# Mutational analysis of a nanobody designed against 4-oxalocrotonate tautomerase

The target was a 4-oxalocrotonate tautomerase from Gammaproteobacteria. The site was a helical surface combining nonpolar and polar side chains, approached by a 113-residue nanobody.

Target sequence: MADLLAWIKSREEIVIMPKLDLTLNTQLPEEEVKKVVTELTSLTQVLLGKDPKVTRIHIYQNRSQCFVNAAYINESSVFDLVIYITKGTNTEEQKAQWLLATYQFLSEVLGGRGSQQPNYISIFELDARNWGYNGLSQYTRNH

Starting nanobody: QVQLQESGGGLVQAGGSLRLSCAASGNTDNIVRMGWYRQAPGKEREFVAAIVLDILIEYADSVKGRFTISRDNAKNTVYLQMNSLKPEDTAVYYCASNWGRYWGQGTQVTVSS

A model of the two together, with the target as the first chain:
């Protein structure tokens, strides 16, 4: 009984619908955008177990101004990455590995090695009943 | 503060095998990816294989089925087993961590026909 209940809970924790928003303080060539989204998709699949066929990534570039201590930052390759996932579908170790790996990747590709500015990567965990797509929650879609 | 040291290169006949090693030392706690790249004379450096946290293994199409990447965490060492070598595999092979944050000095692989 306990083993069956544990197996049922693990099946209920399968997550299939992540969304990533990447904000850049620069304009990348299209070839580099493709490299970035390809690797972010792979890291999200491998480290968070998310299905690449439904991993959406939005890239926001050349339309933002960055300020630190109210001072405009006009150099270089600062970035901000946000992922939205369903709460309870990833362990703390998976999330820590994903934070580290995506930072190491983005900081290298975007030329931020030795950057003096913090580059933020955030994980937003949403209750399955509180987000979804096409009018249905993630909770409803798993029925 | 990471040093990478390749070894195992050399001269080999077509159809032969070599095993490359890359030992990592220094502050290795933040290494999540170890990769092999190669550069032939007159060409740009190209991706060969990589391993991410012992979980994701990636190969370039040109080496799939012939090359195998593996890792020994106790020795902080990654290996590239190269089988069925071809003259077009001739290159300097480089080890890199974390998508190129640190690079080794390279080891020459020469495949003669």
């Amino acid at each position: 009984m306990a083993d069956l209940l544990a197996w049922i809970k693990s099946r209920e924790e399968i997550v299939i619908m992540p969304k990533l928003d990447l904000t850049l303080n620069t304009q990348l060539p299209e070839e580099e955008v493709k490299k970035v989204v390809t690797e972010l998709t792979s890291l999200t699949q491998v480290l968070l177990g998310k299905d690449p066929k439904v991993t959406r990534i939005h890239i926001y570039q050349n339309r933002s101004q960055c300020f630190v201590n109210a001072a405009y930052i006009n150099e270089s390759s600062v970035f901000d990455l946000v992922i939205y996932i369903t709460k309870g579908t990833n362990t703390e170790e998976q999330k820590a590995q994903w934070l580290l790996a995506t930072y190491q990747f983005l900081s290298e590709v975007l030329g931020g090695r030795g950057s003096q500015q913090p580059n933020y990567i955030s994980i937003f965990e949403l209750d399955a009943r509180n987000w979804g797509y096409n009018g249905l929650s993630q909770y409803t879609r798993n029925h | 503060q990471v040093q990478l040291q390749e070894s195992g290169g050399g001269l080999v006949q077509a159809g032969g095998s070599l095993r490359l090693s890359c030992a990592a030392s220094g502050n290795t706690d933040n290494i999540v990816r170890m990769g092999w790249y190669r550069q032939a004379p007159g060409k740009e450096r190209e991706f060969v294989a990589a391993i991410v946290l012992d979980i994701l293994i990636e190969y370039a199409d040109s080496v799939k089925g012939r090359f195998t990447i593996s890792r020994d965490n106790a020795k902080n060492t990654v290996y590239l087993q190269m089988n069925s070598l071809k003259p077009e595999d001739t290159a300097v092979y480089y080890c890199a961590s974390n998508w190129g944050r640190y690079w080794g000095q390279g080891t020459q692989v020469t495949v003669s026909s």

Residues were numbered sequentially along each chain, without an antibody numbering scheme. All structures and outcomes came from computational prediction, and none was measured. Mutations were made in the nanobody, and each trial was compared with the template, the best design up to that point.

## Trial 1

Arg101 to Ile replaced a CDR3 residue that hydrogen-bonded to target Gln104. Predicted affinity fell sharply, and the template was kept. The mutant could not be placed reliably on the target, suggesting that this position needed a polar reach that a short, branched hydrocarbon lacked.

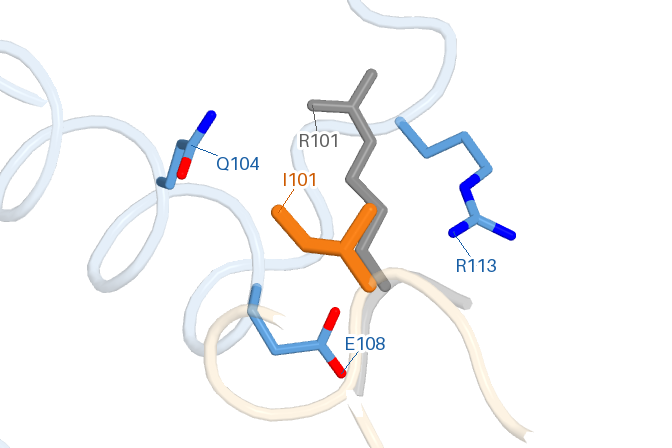
Arg101 to Ile with target Gln104, Glu108 and Arg113, showing the old side chain in gray, the new in orange and target residues in blue. The close-ups each come from a single predicted structure, whose polar contacts are dashed; some don't hold up in repeat predictions, and the text doesn't count them.

## Trial 2

Ile55 to Lys altered a CDR2 residue resting against target Val46. The mutation was computed to be favorable and entered the template. Lys55 hydrogen-bonded to target Gln97, while nanobody Trp99 gained contact with target Glu108. A long, flexible side chain ending in an amine probably suited this boundary between nonpolar and polar surface.

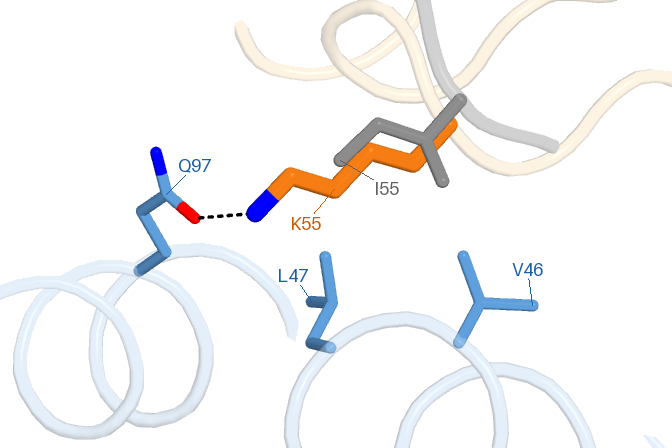
Ile55 to Lys with target Val46, Leu47 and Gln97.

## Trial 3

Leu53 to Phe enlarged a CDR2 side chain that, in the current template, lay against target Gln97. Predicted affinity rose, and the mutation was carried forward. Phe53 contacted both Gln97 and Leu47 of the target, so the broader ring likely covered this patch more fully.

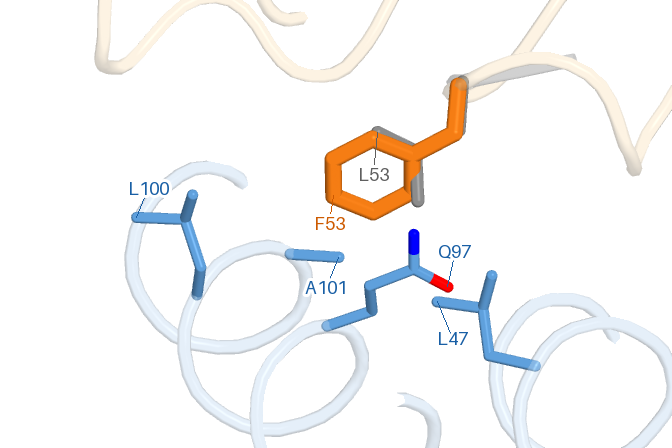
Leu53 to Phe with target Leu47, Gln97, Leu100 and Ala101.

## Trial 4

Asp29 to Gln in CDR1 was combined with Lys55 to Arg and Leu56 to Gln in CDR2. The original residues respectively grazed target Leu100, hydrogen-bonded to Gln97 and rested on Val46. Predicted affinity was essentially unchanged, and the template stayed. Gln29 remained marginal, Arg55 lay against Val46, and Gln56 had no persistent contact. The bond to Gln97 thus seemed dispensable in this combination, although opposing effects could have canceled.

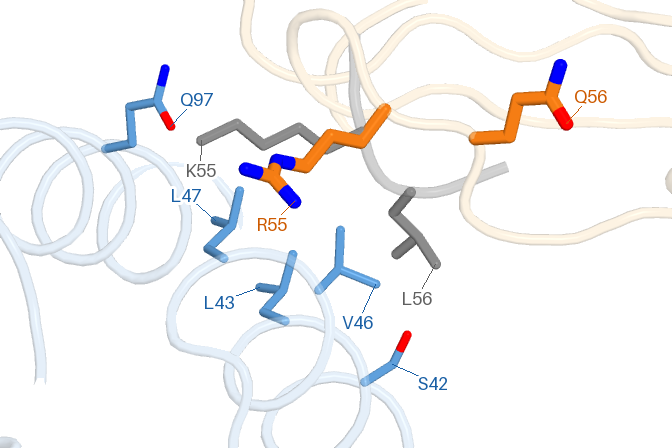
Lys55 to Arg and Leu56 to Gln with target Ser42, Val46, Leu47 and Gln97.

## Trial 5

Tyr102 to Ser removed a CDR3 ring that had no lasting contact with the target. The mutation was computed to be neutral and was not adopted. Ser102 also stayed clear of the target, consistent with a position outside the interface. Neighboring Arg101 gained a hydrogen bond to target Gln104 without evident benefit.

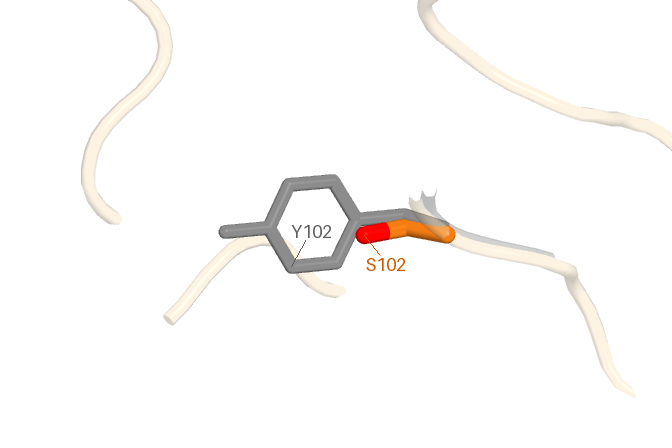
Tyr102 to Ser, with no target residue close enough to be drawn.

## Trial 6

Asp29 to Ser, Asn30 to Tyr and Trp99 to Phe were introduced together. Asp29 and Asn30 brushed target Leu100, and Asn30 also Gln104. Trp99, in CDR3, hydrogen-bonded to target Glu39 and lay against Glu39, Leu43, Gln104, Phe105 and Glu108.

The result was a large predicted loss, and the variant was discarded. Ser29 made no stable contact, Tyr30 formed a backbone hydrogen bond with Gln104, and Phe99 lost the Glu39 bond and the Glu108 contact. Removal of the indole NH was a plausible cause, but this trial did not separate the mutations.

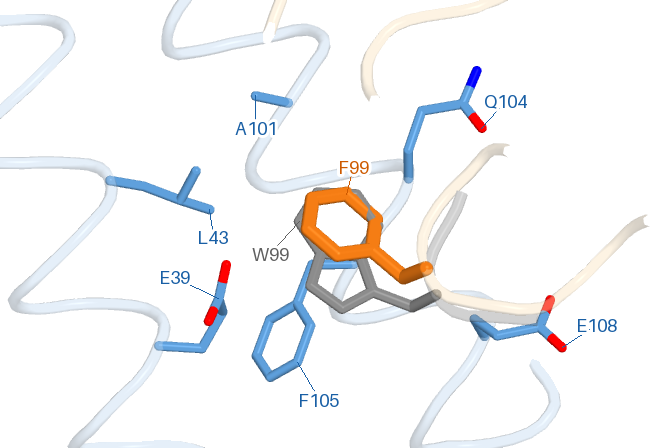
Trp99 to Phe with target Glu39, Leu43, Gln104, Phe105 and Glu108.

## Trial 7

Phe53 to Asn exchanged the ring covering target Leu47 and Gln97 for a small amide. The variant underperformed badly in silico and was dropped. Asn53 hardly reached either residue, and was presumably too short and polar to cover Leu47.

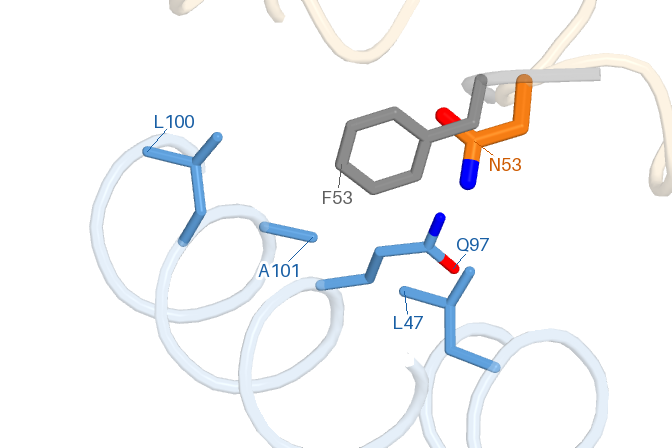
Phe53 to Asn with target Leu47, Gln97, Leu100 and Ala101.

## Trial 8

Asp29 to Ser was tested alone, at a position only skimming target Leu100. Predicted affinity held steady, and Asp29 was retained. Ser29 was equally peripheral, which suggested that the loss in Trial 6 arose from position 30, position 99 or both.

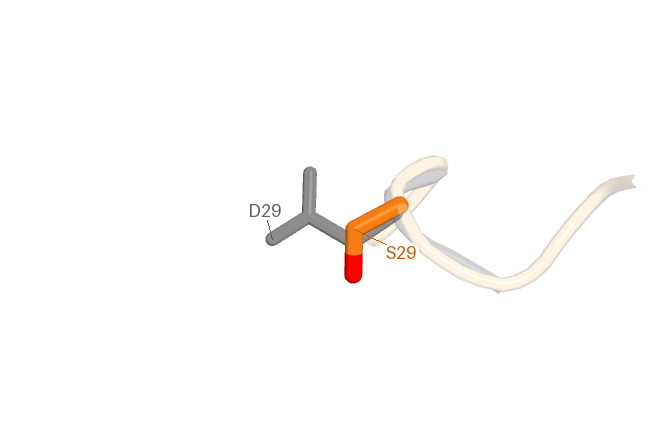
Asp29 to Ser, with no target residue close enough to be drawn.

## Trial 9

Gly100 to Ser added a side chain to a CDR3 residue in slight contact with target Glu108. This was computed to be unfavorable, so glycine stayed. Ser100 was similarly marginal, and nanobody Trp99 gained contact with target Ala101. The contacts did not explain the loss, though the loop may have relied on glycine's backbone freedom.

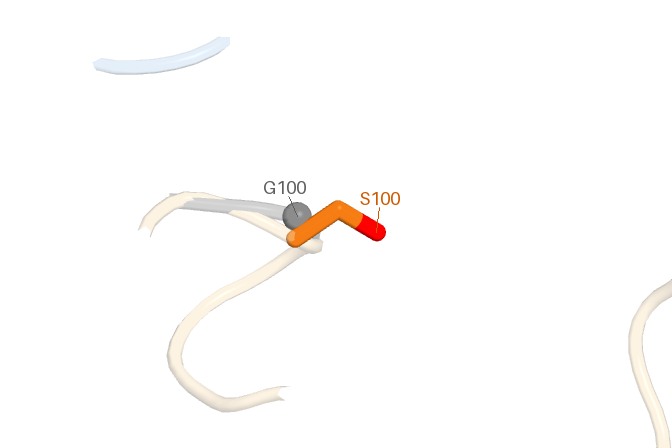
Gly100 to Ser, with no target residue close enough to be drawn.

## Trial 10

Lys55 to Ile restored the starting residue in place of the lysine bonded to target Gln97. Predicted affinity fell, and Lys55 was kept. Ile55 returned to target Val46 and lacked the hydrogen bond. Since Arg55 had been tolerated without that bond in Trial 4, length or positive charge may have mattered more than the bond itself.

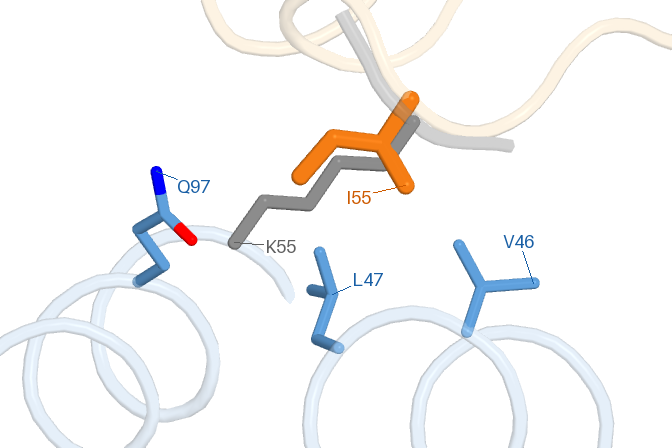
Lys55 to Ile with target Val46, Leu47 and Gln97.

## Trial 11

Lys55 to Leu, Leu56 to Tyr and Trp99 to Gln were applied together. The original residues respectively engaged target Gln97, Val46 and the patch spanning Glu39, Leu43, Gln104, Phe105 and Glu108. The combination was computed to be strongly unfavorable and was rejected. No dependable binding geometry emerged. Losing both the indole and the lysine could have contributed, but individual effects were unresolved.

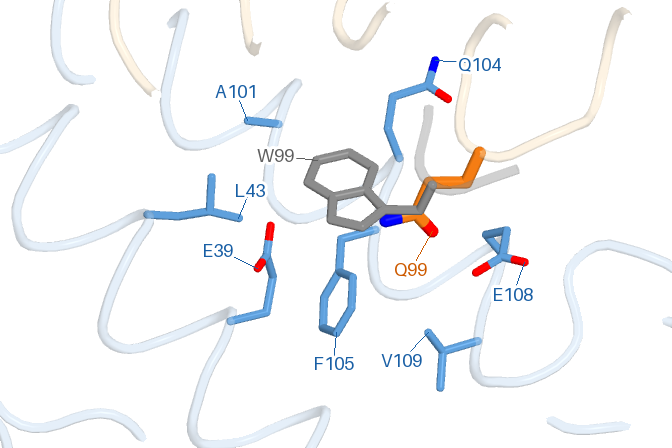
Trp99 to Gln with target Glu39, Leu43, Gln104, Phe105 and Glu108.

## Trial 12

Arg33 to Ser in CDR1 accompanied Phe53 to Trp and Trp99 to Tyr. Arg33 grazed target Glu39, Phe53 covered Leu47 and Gln97, and Trp99 occupied its patch around Leu43 and Phe105, bonded to Glu39.

A large predicted loss followed, leaving the template unchanged. The nanobody shifted on the target, Ser33 lost contact, and Trp53 lay against Leu47 and Leu100. Tyr99 kept the Glu39 bond but no longer rested on Leu43 or Gln104. Resizing both aromatic residues may have disturbed the fit, although no single mutation could be blamed.

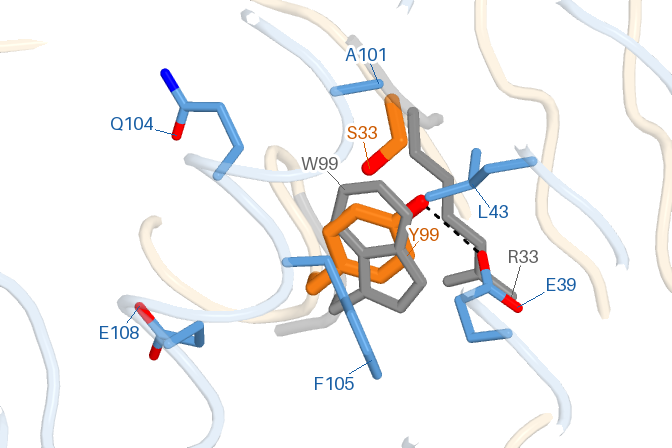
Trp99 to Tyr and Arg33 to Ser with target Glu39, Leu43, Gln104 and Phe105.

## Trial 13

Phe53 to Gln placed a flexible amide where the ring met target Leu47 and Gln97. Predicted affinity fell steeply, and Phe53 remained. Gln53 reached Leu47 but lost Gln97. Together with the Leu and Asn variants, this implied a need for nonpolar bulk, which length alone did not supply.

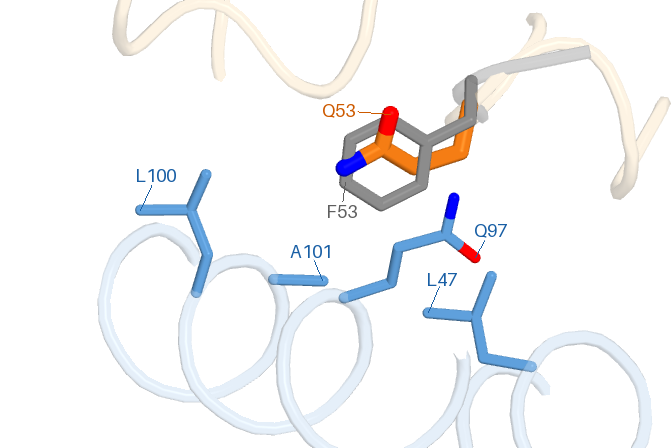
Phe53 to Gln with target Leu47, Gln97, Leu100 and Ala101.

## Trial 14

Ile57 to Leu and Glu58 to Lys, both in CDR2, were combined with Tyr102 to Ser. Ile57 and Tyr102 had no sustained target contact, whereas Glu58 sat near the like-charged target Glu39. The variant outperformed the template in silico and replaced it.

Leu57 settled against target Ser42 and Val46, while Lys58 and Ser102 made no lasting contact. Nanobody Val52 gained contact with target Val46, Asn30 packed against Gln104, and Asn98 switched its hydrogen bond from Gln104 to Glu108. Better packing and relief of charge repulsion were both plausible but were not separated. Tyr102 to Ser had been neutral alone.

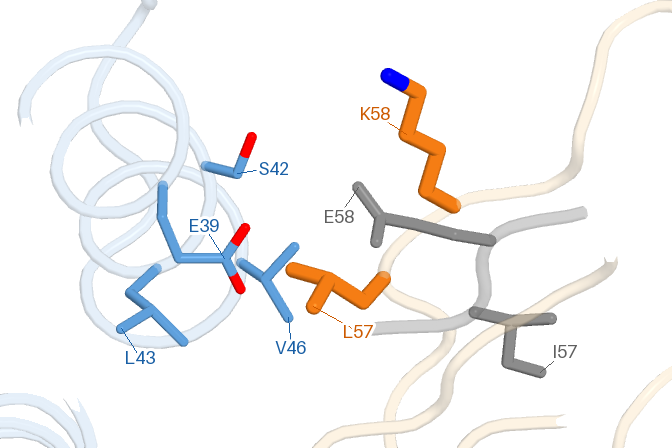
Ile57 to Leu and Glu58 to Lys with target Glu39, Ser42, Leu43 and Val46.

## Trial 15

Leu57 to Thr shortened the side chain lying on target Ser42 and Val46. This brought a predicted loss and was not kept. Thr57 scarcely touched either residue, Val52 lost its packing on target Val46, and a salt bridge between Arg33 and target Glu39 disappeared. Leucine's nonpolar reach probably helped seat the surrounding interface.

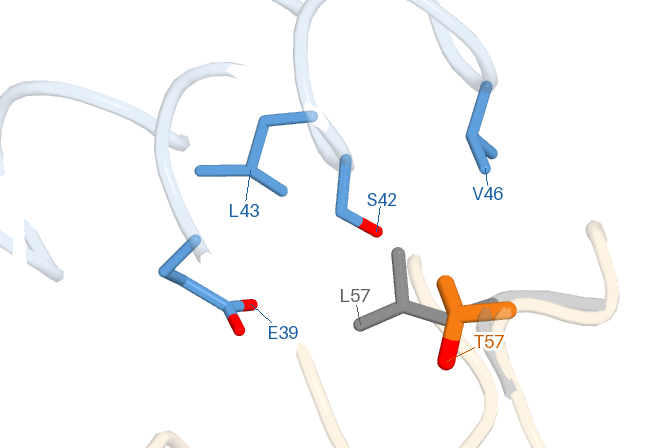
Leu57 to Thr with target Glu39, Ser42, Leu43 and Val46.

## Trial 16

Leu56 to Ala trimmed a residue that by then only brushed target Val46. No appreciable change in affinity was predicted, and the template stood. Ala56 remained marginal, while Leu57 gained contact with target Leu43. Position 56 apparently contributed little in this arrangement.

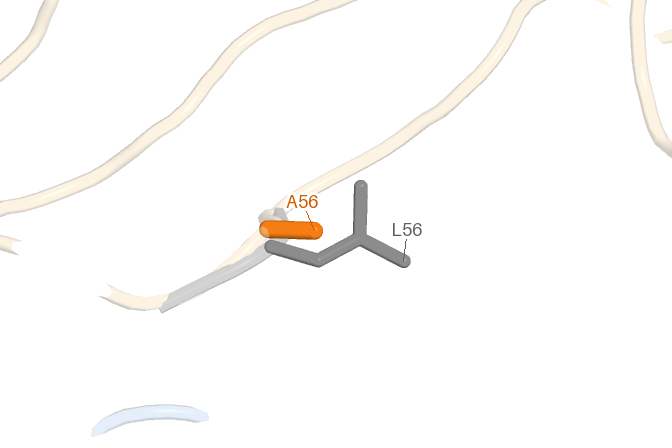
Leu56 to Ala, with no target residue close enough to be drawn.

## Trial 17

Trp99 to Tyr was tested alone. Trp99 hydrogen-bonded to target Glu39, lay against Glu39, Leu43, Gln104 and Phe105, and shared a backbone hydrogen bond with Glu108. The variant underperformed in silico, so tryptophan was retained.

Tyr99 preserved the Glu39 bond and contacted Phe105 and Glu108, but lost Leu43 and Gln104. Nanobody Asn98 moved its bond from Glu108 back to Gln104, and Asn30 lost its packing on Gln104. A hydrogen-bond donor evidently did not suffice without the breadth of the indole.

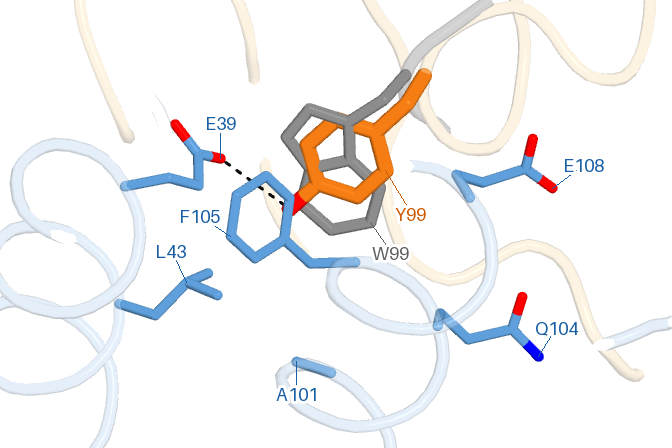
Trp99 to Tyr with target Glu39, Leu43, Gln104, Phe105 and Glu108.

## Trial 18

Asn98 to Asp altered a CDR3 residue that lay against target Glu108 and hydrogen-bonded to it. Predicted affinity fell, and the mutation was not adopted. Asp98 only skimmed target Gln104 and Glu108, and the backbone bond between Trp99 and Glu108 was lost. Replacing an amide donor with a carboxylate likely turned attraction into repulsion.

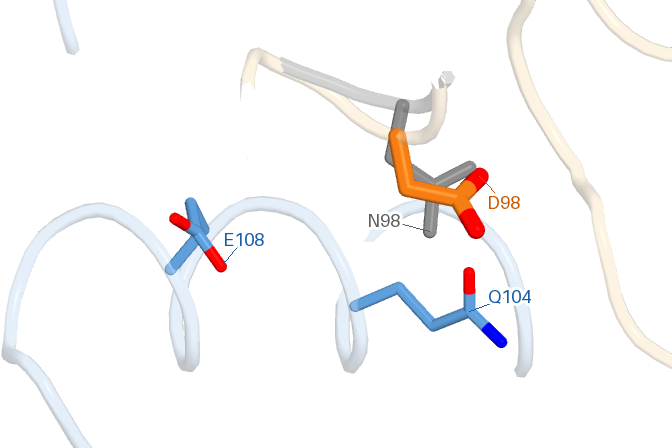
Asn98 to Asp with target Gln104 and Glu108.

## Final design and target preferences

The best design came from Trial 14 and carried Leu53 to Phe, Ile55 to Lys, Ile57 to Leu, Glu58 to Lys and Tyr102 to Ser. It far outperformed the starting nanobody in silico, and its interface was modelled with confidence.

Final nanobody: QVQLQESGGGLVQAGGSLRLSCAASGNTDNIVRMGWYRQAPGKEREFVAAIVFDKLLKYADSVKGRFTISRDNAKNTVYLQMNSLKPEDTAVYYCASNWGRSWGQGTQVTVSS

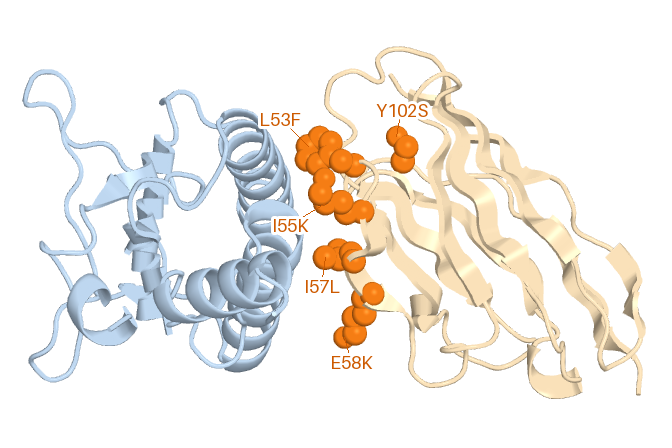
The final complex, with the target pale blue, the nanobody pale orange and side chains that differ from the start as orange spheres.

The predictions favored nonpolar coverage of the target's helices. Nanobody Phe53 covered target Leu47, Gln97 and Leu100, and Leu57 covered Ser42 and Val46, supported by Val52 on Leu43, Val46 and Leu47 and by Val32 on Leu100, Ala101 and Gln104. At position 99, tryptophan combined a broad ring over target Leu43 and Phe105 with a hydrogen bond to Glu39. Position 55 preferred lysine to isoleucine, although it rested on Val46 in the final model.

Around the target's acidic residues, the predictions favored donors and positive charge: nanobody Arg33 paired with Glu39, and Asn98 and Arg101 with Glu108. Positions 29, 56 and 102 appeared tolerant. The predictions argued against polar replacements at 53 or 57, smaller side chains at 99, serine at 100, isoleucine at 101, and acidic residues facing the target's glutamates, as at 98 and possibly 58.